Side-chain swaps in an antibody Fv against the thioesterase PaaI

This site on the bacterial hydroxyphenylacetyl-CoA thioesterase PaaI posed a problem of mixed chemistry. Its strands presented nonpolar and aromatic side chains, while its loops were rich in charged and polar ones. A binder had to cover the greasy surface without stripping water from polar groups and leaving them unpartnered.

The target sequence was: MANEERARSIVNKMYDNDPFSQWLGIERLEAGPGHCRLRMKIRREMLNGFGIAHGGITFSLADSAFAFASNSRGRHAVSVDASISHTVPLKEGDIITAIATEEQLGHRIGHYRVEVRNETGEMVALFRGMVYRKSQEWEV

The starting Fv was: VH: EVQLVQSGAEVKKPGSSVKVSCKASGYTFTKYYMHWVRQAPGQGLEWIGEIDPEKGEANYNQKFKDRATLTVDKSTSTAYMELSSLRSEDTAVYYCARFEEFPSDDGDSTIWGQGTLVTVSS VL: DIQMTQSPSSVSASVGDRVTITCKASQGVSIILAWYQQKPGKSPKLLIYAGGYLQSGVPSRFSDSGSGTDFTLTISSLQPEDFATYFCQQYGVIPVTFGGGTKVEIK

The two are predicted to dock like this:
């Protein structure tokens, strides 16, 4: 119970100080220790010259979900590796949901998976990330 | 200024114990883990363990787990490393250290104590 | 345990030389690696950590490269104060482990 409230407070603090995530229009659907669910809508200015979303947009949503999930455990966590595979192109107006889950948690290293899905439930990207967990605690 | 000041050199007999102190100043003691590392003469560095000064919880190199004890006194900002059942191969300089893990806006840095020579001989 | 294998064990060099030291981890450590300098009778001094961040006060002639298992420290133009022993360190997995050291000596 205290851990769930602390996790949400950390994620809210991170989001409130993150103009980039705010600019993306990220909605925080759910957050708890080691997990996070975010949603956003693809806007016209996010498209490339072929009329599909830049891969960096999808990466950015997944990266925010990864950051929120890993930091929600209570210690400051810093990304040390991240990768994404794109499987379905995205168009203007598409609504995508990033679902971050903890695959493994060690004393210093945590591994996270972020699935990004469209409104029909199709996986449009798969993200994996690794954090270094600092000894420093979040103050919330 | 951030400092780690260790207790003085010690000469010990085999089978005895040693307790080395490390007094921290110039920073919030409980904000960072304290590490203990030793260096035998002419040898490389060997990590003994680390302690979370806020919780008093330690992680040890398995090699030392049965003989090493790490503790802290928060009221004096002092960390301690005790090594029991001393042998001649425990002769080394023992260091406490606060490691900088990643760059931060706080301007924090890695700091080592000056080292404590422990000599184990009959 | 992650073994850190450092080479060479010693280097004879002259002022102005380029010196390269390698460090191999038995398992991947990502960018969670540090380089230290140590002079006789002194505590180790941090040079570089976390994938190439240069510690404050360390001259720009020190640089590193690598990620995962293979890492290199480079001194681009050796100075008289650089004659010392150098160690790599991984700090991502317990126990924290160090390389065996590379002594850089005057030729």
């Amino acid at each position: 119970m205290a851990n769930e409230e602390r996790a949400r407070s950390i994620v809210n603090k991170m989001y409130d100080n993150d103009p980039f995530s705010q600019w993306l229009g990220i909605e925080r659907l759910e957050a708890g220790p080691g997990h996070c669910r975010l949603r956003m809508k693809i806007r016209r200015e996010m498209l490339n010259g072929f009329g599909i979303a830049h891969g960096g947009i999808t990466f950015s949503l997944a990266d925010s979900a990864f950051a929120f999930a890993s930091n929600s455990r209570g210690r400051h966590a810093v990304s040390v590796d991240a990768s994404i595979s794109h499987t379905v192109p995205l168009k203007e107006g598409d609504i995508i949901t990033a679902i971050a889950t903890e695959e493994q948690l060690g004393h210093r290293i945590g591994h996270y998976r972020v699935e990004v899905r469209n409104e029909t439930g199709e996986m449009v990207a798969l993200f994996r990330g690794m954090v270094y967990r600092k000894s420093q605690e979040w103050e919330v | 200024e951030v400092q780690l000041v260790q207790s003085g050199a010690e000469v010990k007999k085999p089978g005895s114990s040693v307790k080395v102190s490390c007094k921290a100043s110039g920073y919030t003691f409980t904000k960072y883990y304290m590490h203990w590392v030793r260096q035998a003469p002419g040898q490389g560095l060997e990590w003994i363990g680390e302690i979370d000064p806020e919780k008093g919880e330690a992680n040890y190199n398995q090699k030392f787990k049965d003989r090493a004890t790490l503790t802290v006194d928060k009221s004096t900002s002092t960390a301690y490393m005790e090594l029991s059942s001393l042998r001649s191969e425990d002769t080394a300089v023992y260091y406490c250290a606060r490691f900088e893990e990643f760059p931060s806006d706080d301007g924090d840095s890695t700091i080592w104590g000056q080292g404590t020579l422990v000599t184990v001989s009959s | 345990d992650i073994q850190m294998t450092q080479s060479p064990s010693s280097v004879s060099a002259s002022v102005g030389d380029r010196v390269t030291i390698t460090c191999k981890a038995s398992q991947g450590v990502s960018i969670i690696l540090a380089w230290y300098q140590q002079k006789p009778g002194k505590s180790p001094k941090l040079l570089i950590y976390a994938g190439g961040y240069l510690q404050s006060g360390v001259p720009s002639r020190f640089s590193d490269s690598g990620s995962g298992t293979d890492f290199t420290l480079t001194i681009s133009s050796l100075q008289p104060e650089d004659f010392a022993t150098y160690f790599c360190q991984q700090y991502g997995v317990i126990p924290v482990t160090f390389g065996g050291g590379t002594k850089v000596e005057i030729k």

All structures and effects on binding described here were predicted by computation, not measured. Binder residues carry H: or L: for the heavy or light chain, and target residues have no prefix. Numbering runs sequentially along each chain, not by an antibody scheme. Each round was built on and compared with the best design so far, called the reference.

In round 1, H:Y33K ranked lower than the start. H:Tyr33 in CDR-H1 had rested against His107 and Ser135, whereas the lysine variant could not be placed reliably. A flexible cation was plausibly a poor substitute for the flat ring, but there was no dependable structure to confirm that.

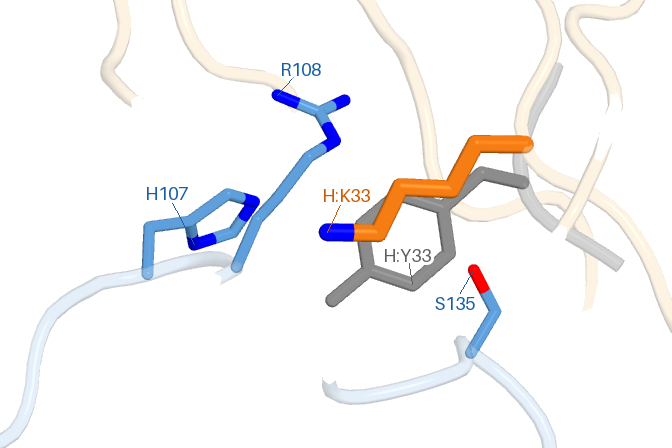
The H:Y33K swap is shown with His107, Arg108 and Ser135, with the old side chain gray, the new one orange and target residues blue. In every panel, a dashed line is a polar contact in that particular model; the discussion ignores those that don't recur across predictions.

Round 2 combined H:E101W with L:I94T, and predicted binding was reduced. H:Glu101 in CDR-H3 had hydrogen-bonded to Tyr132 and Ser135 and lain against Lys134, while L:Ile94 in CDR-L3 had contacted His107. The variant's pose was uncertain, and the loss could not be assigned to either swap.

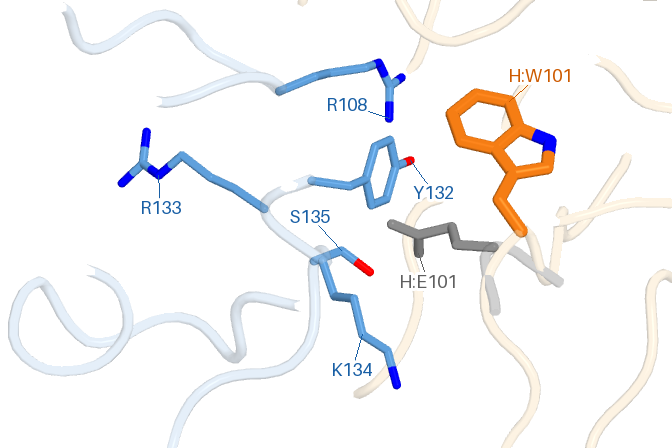
H:E101W is shown with Arg108 and Tyr132 through Ser135, with the variant superimposed on the earlier design's pose.

Round 3 tried L:V96D, which ranked far higher and became the reference. L:Val96 in CDR-L3 had only grazed Arg108, but the aspartate formed a salt bridge with it. Arg108 had already paired with H:Glu50 in the start, and a guanidinium group can engage several partners, so better charge pairing probably drove the gain. Elsewhere, L:Ile94 settled against Arg108 and H:Lys55 paired with Glu137, while H:Glu101 lost its hydrogen bond to Tyr132 and its contact with Lys134.

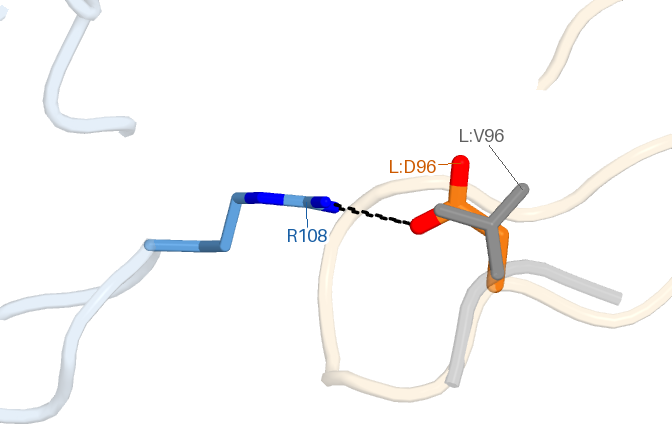
L:V96D is shown beside Arg108.

With H:N59A in round 4, predicted binding was essentially unchanged, and the reference stayed. H:Asn59 in CDR-H2 had hydrogen-bonded to His107 and packed against it, whereas alanine hardly reached it. CDR-H1 gained contacts with Gln136 and Glu139, while the Glu137 salt bridge and CDR-L1 contacts with Val80 disappeared. Either these shifts balanced out or the asparagine's bond was worth little.

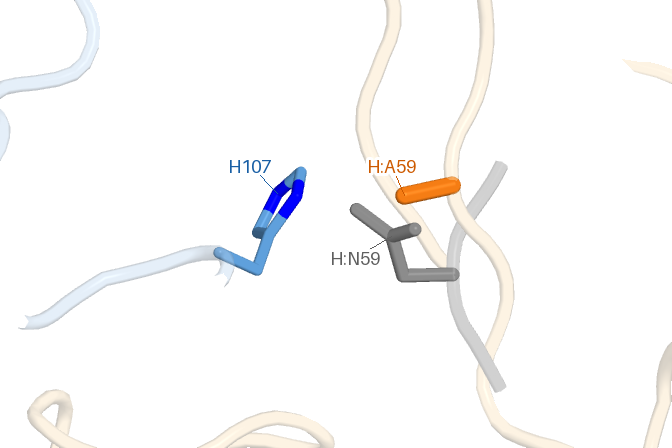
H:N59A is shown next to His107.

Round 5 made the swap L:D96Y and ranked lower. The tyrosine lay against Arg108 and hydrogen-bonded to it, but the aspartate's salt bridge was gone. Arg108 picked up H:Glu101 as a partner while losing L:Ile94 and the backbone of L:Tyr91. A bulky neutral group apparently could not replace a compact carboxylate here.

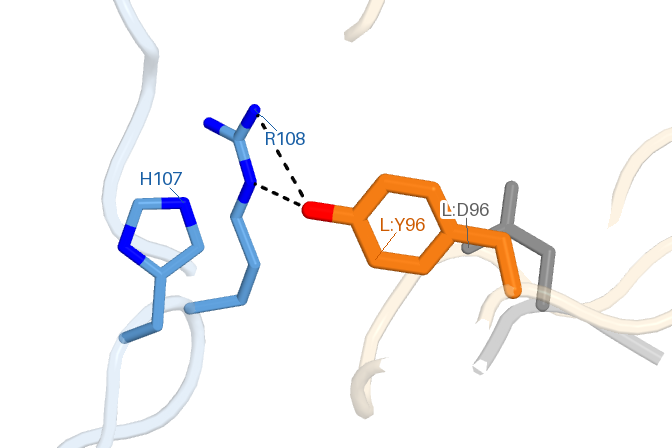
L:D96Y appears with His107 and Arg108.

L:S30Y, in round 6, ranked about level with the reference and was not kept. L:Ser30 in CDR-L1 had hydrogen-bonded to the backbone of Val80, and the tyrosine instead leaned on Asp81 and Met130. This looked like an even trade of a polar bond for surface contact.

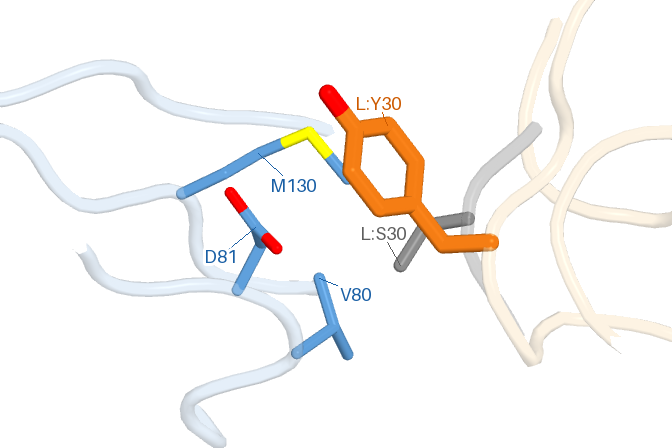
L:S30Y is shown among Val80, Asp81 and Met130.

Round 7 introduced L:I94N, and predicted binding was greatly reduced. The isoleucine had packed against both His107 and Arg108, while asparagine only skimmed them. The bond from L:Ser30 to Val80 also went, though H:Glu50 gained packing with His107. Histidine and arginine have polar edges but flat faces, and a hydrocarbon side chain probably covered them better than an amide that prefers water.

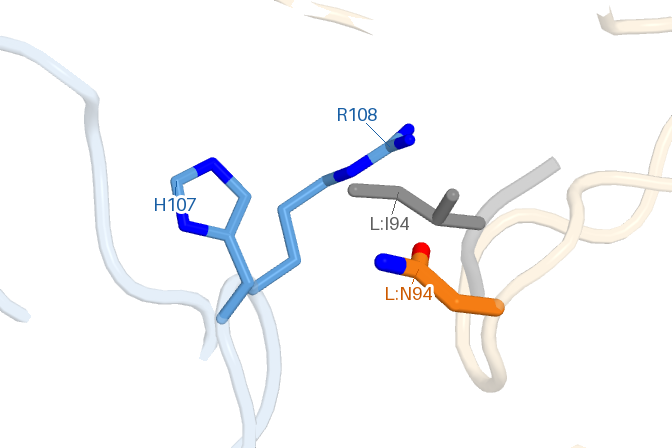
L:I94N is shown with His107 and Arg108.

In round 8, L:G92F improved predicted binding and was carried forward. L:Gly92 in CDR-L3 had made only marginal contact with Arg108, Ile109 and Tyr132. Phenylalanine reached onto Ile109 and Met130 in the strands. Burying these nonpolar side chains under a ring was the likely source of the gain.

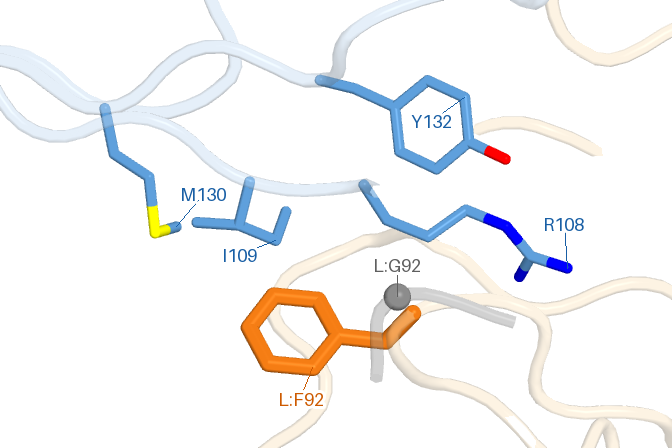
L:G92F is shown with Arg108, Ile109, Met130 and Tyr132.

Round 9 paired H:E101F with L:F92L and ranked far lower. In the reference, H:Glu101 had touched Tyr132 and hydrogen-bonded to the side chain and backbone of Ser135, while L:Phe92 had covered Ile109 and Met130. No trustworthy pose emerged for the variant. A phenyl ring cannot make the glutamate's bonds and leucine offers less surface than phenylalanine, so either swap could have contributed.

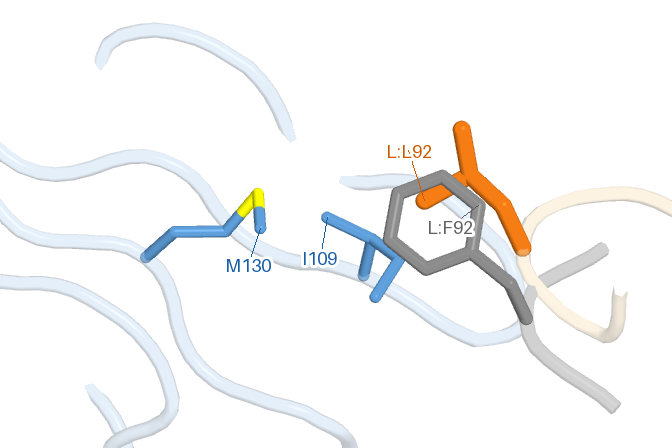
L:F92L is shown beside Ile109 and Met130.

Round 10 paired H:K55Y with L:Y91M and ranked higher, so both swaps entered the reference. In CDR-H2, the salt bridge from H:Lys55 to Glu137 gave way to a tyrosine that merely brushed Arg6 and Glu137. In CDR-L3, L:Met91 kept the backbone hydrogen bond to Arg108, and its backbone also bonded to Tyr132, where the old ring had packed. H:Lys31 gained a backbone-to-backbone bond with Glu137 and contact with Glu139, and H:Tyr32 met Gln136, while H:Phe102 left Val80. The Fv seemed to have settled differently on the target, though this round alone could not show which swap was responsible.

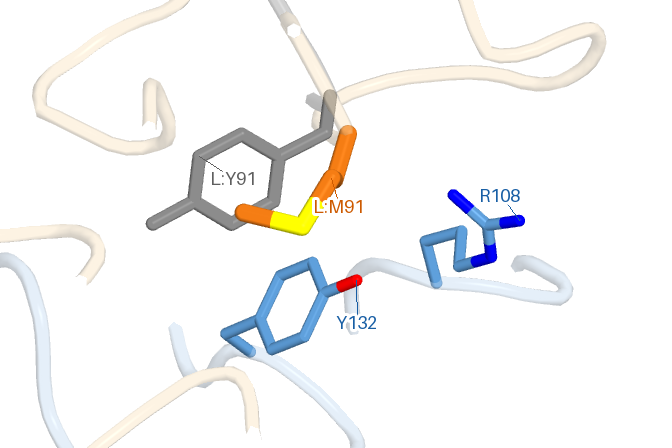
L:Y91M appears with Arg108 and Tyr132.

Round 11 tested H:E101F alone, and predicted binding was sharply reduced. The glutamate had lain along Tyr132, Lys134 and Ser135, hydrogen-bonding to the serine's side chain and backbone. Phenylalanine managed only a glancing contact with Tyr132. CDR-H1 also lost contacts with Arg75, Glu137 and Glu139, although H:Phe102 regained Val80. This suggested that the bonds to Ser135 helped hold that whole stretch of target loop against the heavy chain.

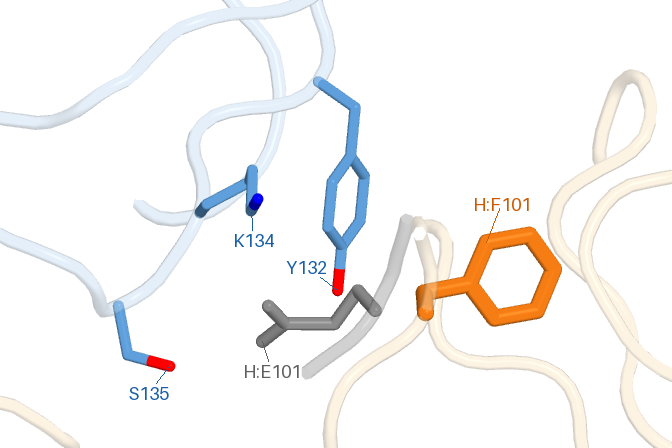
H:E101F is shown with Tyr132, Lys134 and Ser135.

H:Y55L left predicted binding about unchanged in round 12, so the tyrosine stayed. Its faint contacts with Arg6 and Glu137 vanished, as leucine found no lasting partner. H:Lys31 gained a salt bridge to Glu139, and H:Asp52 lost contact with Glu137. The ring at this position appeared to contribute little directly.

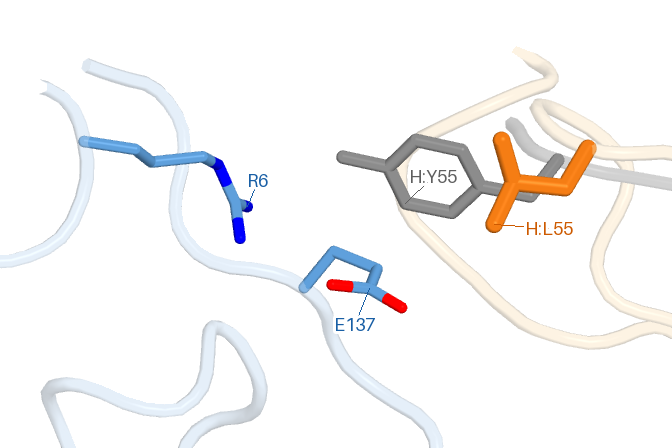
H:Y55L is shown with Arg6 and Glu137.

In round 13, H:Y55K together with H:E100V ranked far lower. The lysine recovered its salt bridge to Glu137, but the bridge from H:Glu100 in CDR-H3 to Lys134 was lost, and valine made no stable contact. H:Lys31 let go of Gln136, Glu137 and Glu139, while H:Pro103 picked up Val78 and Lys134. Removing the acid beside Lys134 was a plausible cause, although the swaps were not separated.

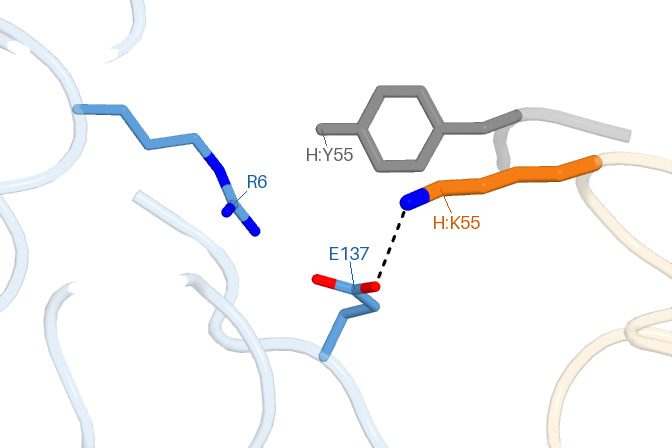
H:Y55K appears with Arg6 and Glu137.

Round 14 tried H:E101Y, which greatly reduced predicted binding. Tyrosine packed against Tyr132 but reproduced none of the glutamate's bonds to Ser135. CDR-H1 lost contacts with Arg75, Gln136 and Glu137 while gaining His107. Adding a hydroxyl to the ring was evidently no substitute for the shape and charge of a carboxylate.

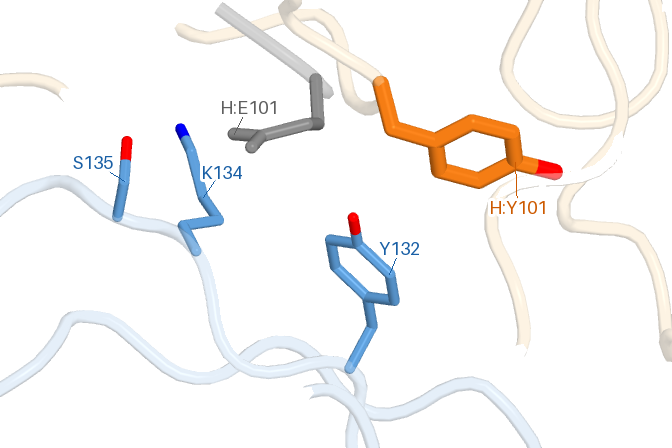
H:E101Y is shown among Tyr132, Lys134 and Ser135.

The swaps in round 15 were H:Y33N and H:E100S, and the variant ranked far lower. H:Tyr33 had contacted Arg75 and Ser135 and shared a backbone hydrogen bond with the latter, but asparagine kept only the packing against Ser135. H:Ser100 offered nothing in place of the salt bridge to Lys134. H:Lys31 again lost its contacts, while CDR-H3 gained some with Val78 and Val80. The pattern resembled round 13, hinting at a role for H:Glu100 without isolating it.

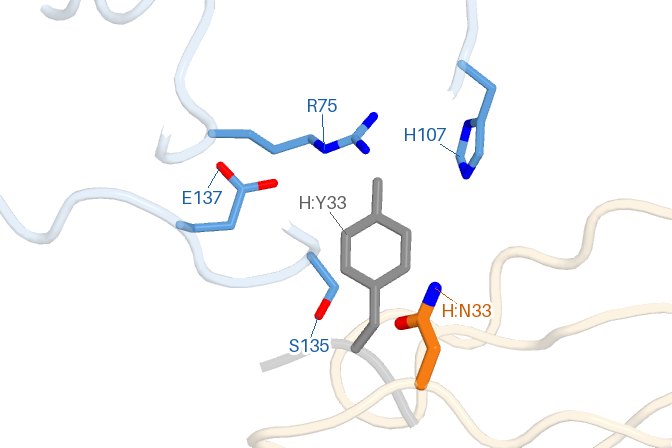
H:Y33N is shown with Arg75, His107, Ser135 and Glu137.

Round 16 combined H:Y32P and H:P103I, and predicted binding was much reduced. H:Tyr32 had rested on Gln136, whereas proline only grazed Ser135. At H:103, the old and new side chains alike scarcely met Lys134. H:Lys31 lost its hold on Gln136, Glu137 and Glu139. Because proline restricts the backbone, adding one to CDR-H1 or removing one from CDR-H3 could have reshaped either loop.

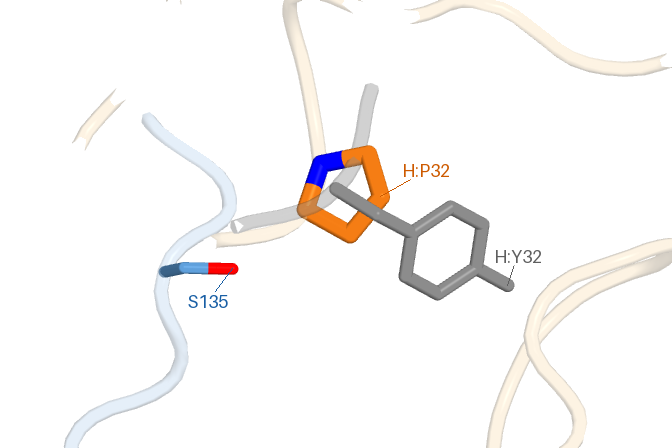
H:Y32P is shown near Ser135, with the old binder superimposed on the new pose.

In round 17, L:M91Y ranked lower, and methionine was retained. The tyrosine kept the backbone bond to Arg108 but packed against Tyr132 instead of bonding to it. The salt bridge from H:Glu100 to Lys134 was lost, as was the contact of H:Asp52 with Glu137. This reversal isolated a benefit from L:Met91, perhaps because its slimmer, flexible side chain let neighbouring loops fit better.

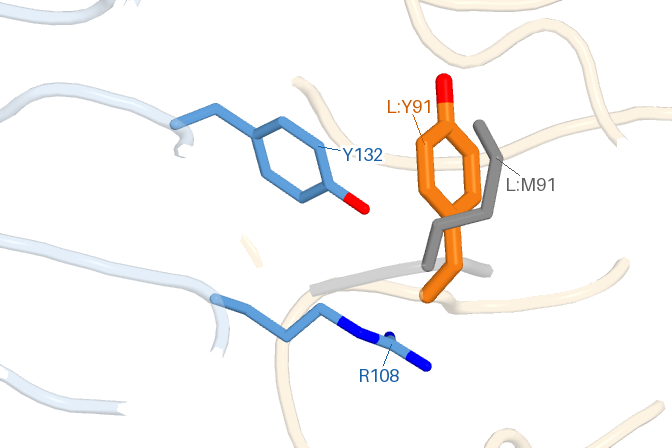
L:M91Y is shown beside Arg108 and Tyr132.

The best design overall was the reference from round 10, carrying H:K55Y, L:Y91M, L:G92F and L:V96D. It ranked far higher than the start, and its interface was modelled with confidence.

Its sequence was: VH: EVQLVQSGAEVKKPGSSVKVSCKASGYTFTKYYMHWVRQAPGQGLEWIGEIDPEYGEANYNQKFKDRATLTVDKSTSTAYMELSSLRSEDTAVYYCARFEEFPSDDGDSTIWGQGTLVTVSS VL: DIQMTQSPSSVSASVGDRVTITCKASQGVSIILAWYQQKPGKSPKLLIYAGGYLQSGVPSRFSDSGSGTDFTLTISSLQPEDFATYFCQQMFVIPDTFGGGTKVEIK

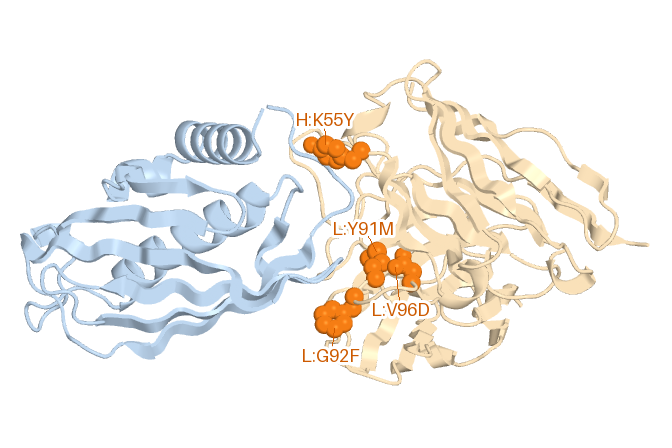
The whole final complex is shown with the target pale blue, the binder pale orange and side chains that differ from the start as orange spheres.

On the light chain, the predictions favored a CDR-L3 fitted around Arg108 and the nearby strands. That meant aspartate at L:96 for the salt bridge, nonpolar isoleucine at L:94 against His107 and Arg108, phenylalanine at L:92 over Ile109, and methionine in preference to tyrosine at L:91.

On the heavy chain, they favored glutamate at H:101 to hydrogen-bond with Ser135, and tyrosine at H:33 against Arg75 and Ser135. An acid at H:100 facing Lys134 and an undisturbed CDR-H1 along Gln136 to Glu139 also looked useful, though swaps at H:100 and H:32 came only in pairs. L:30, H:55 and H:59 tolerated the single swaps tried. The predictions argued against aromatic rings at H:101, lysine at H:33, small polar side chains at L:94 and giving up the negative charge at L:96.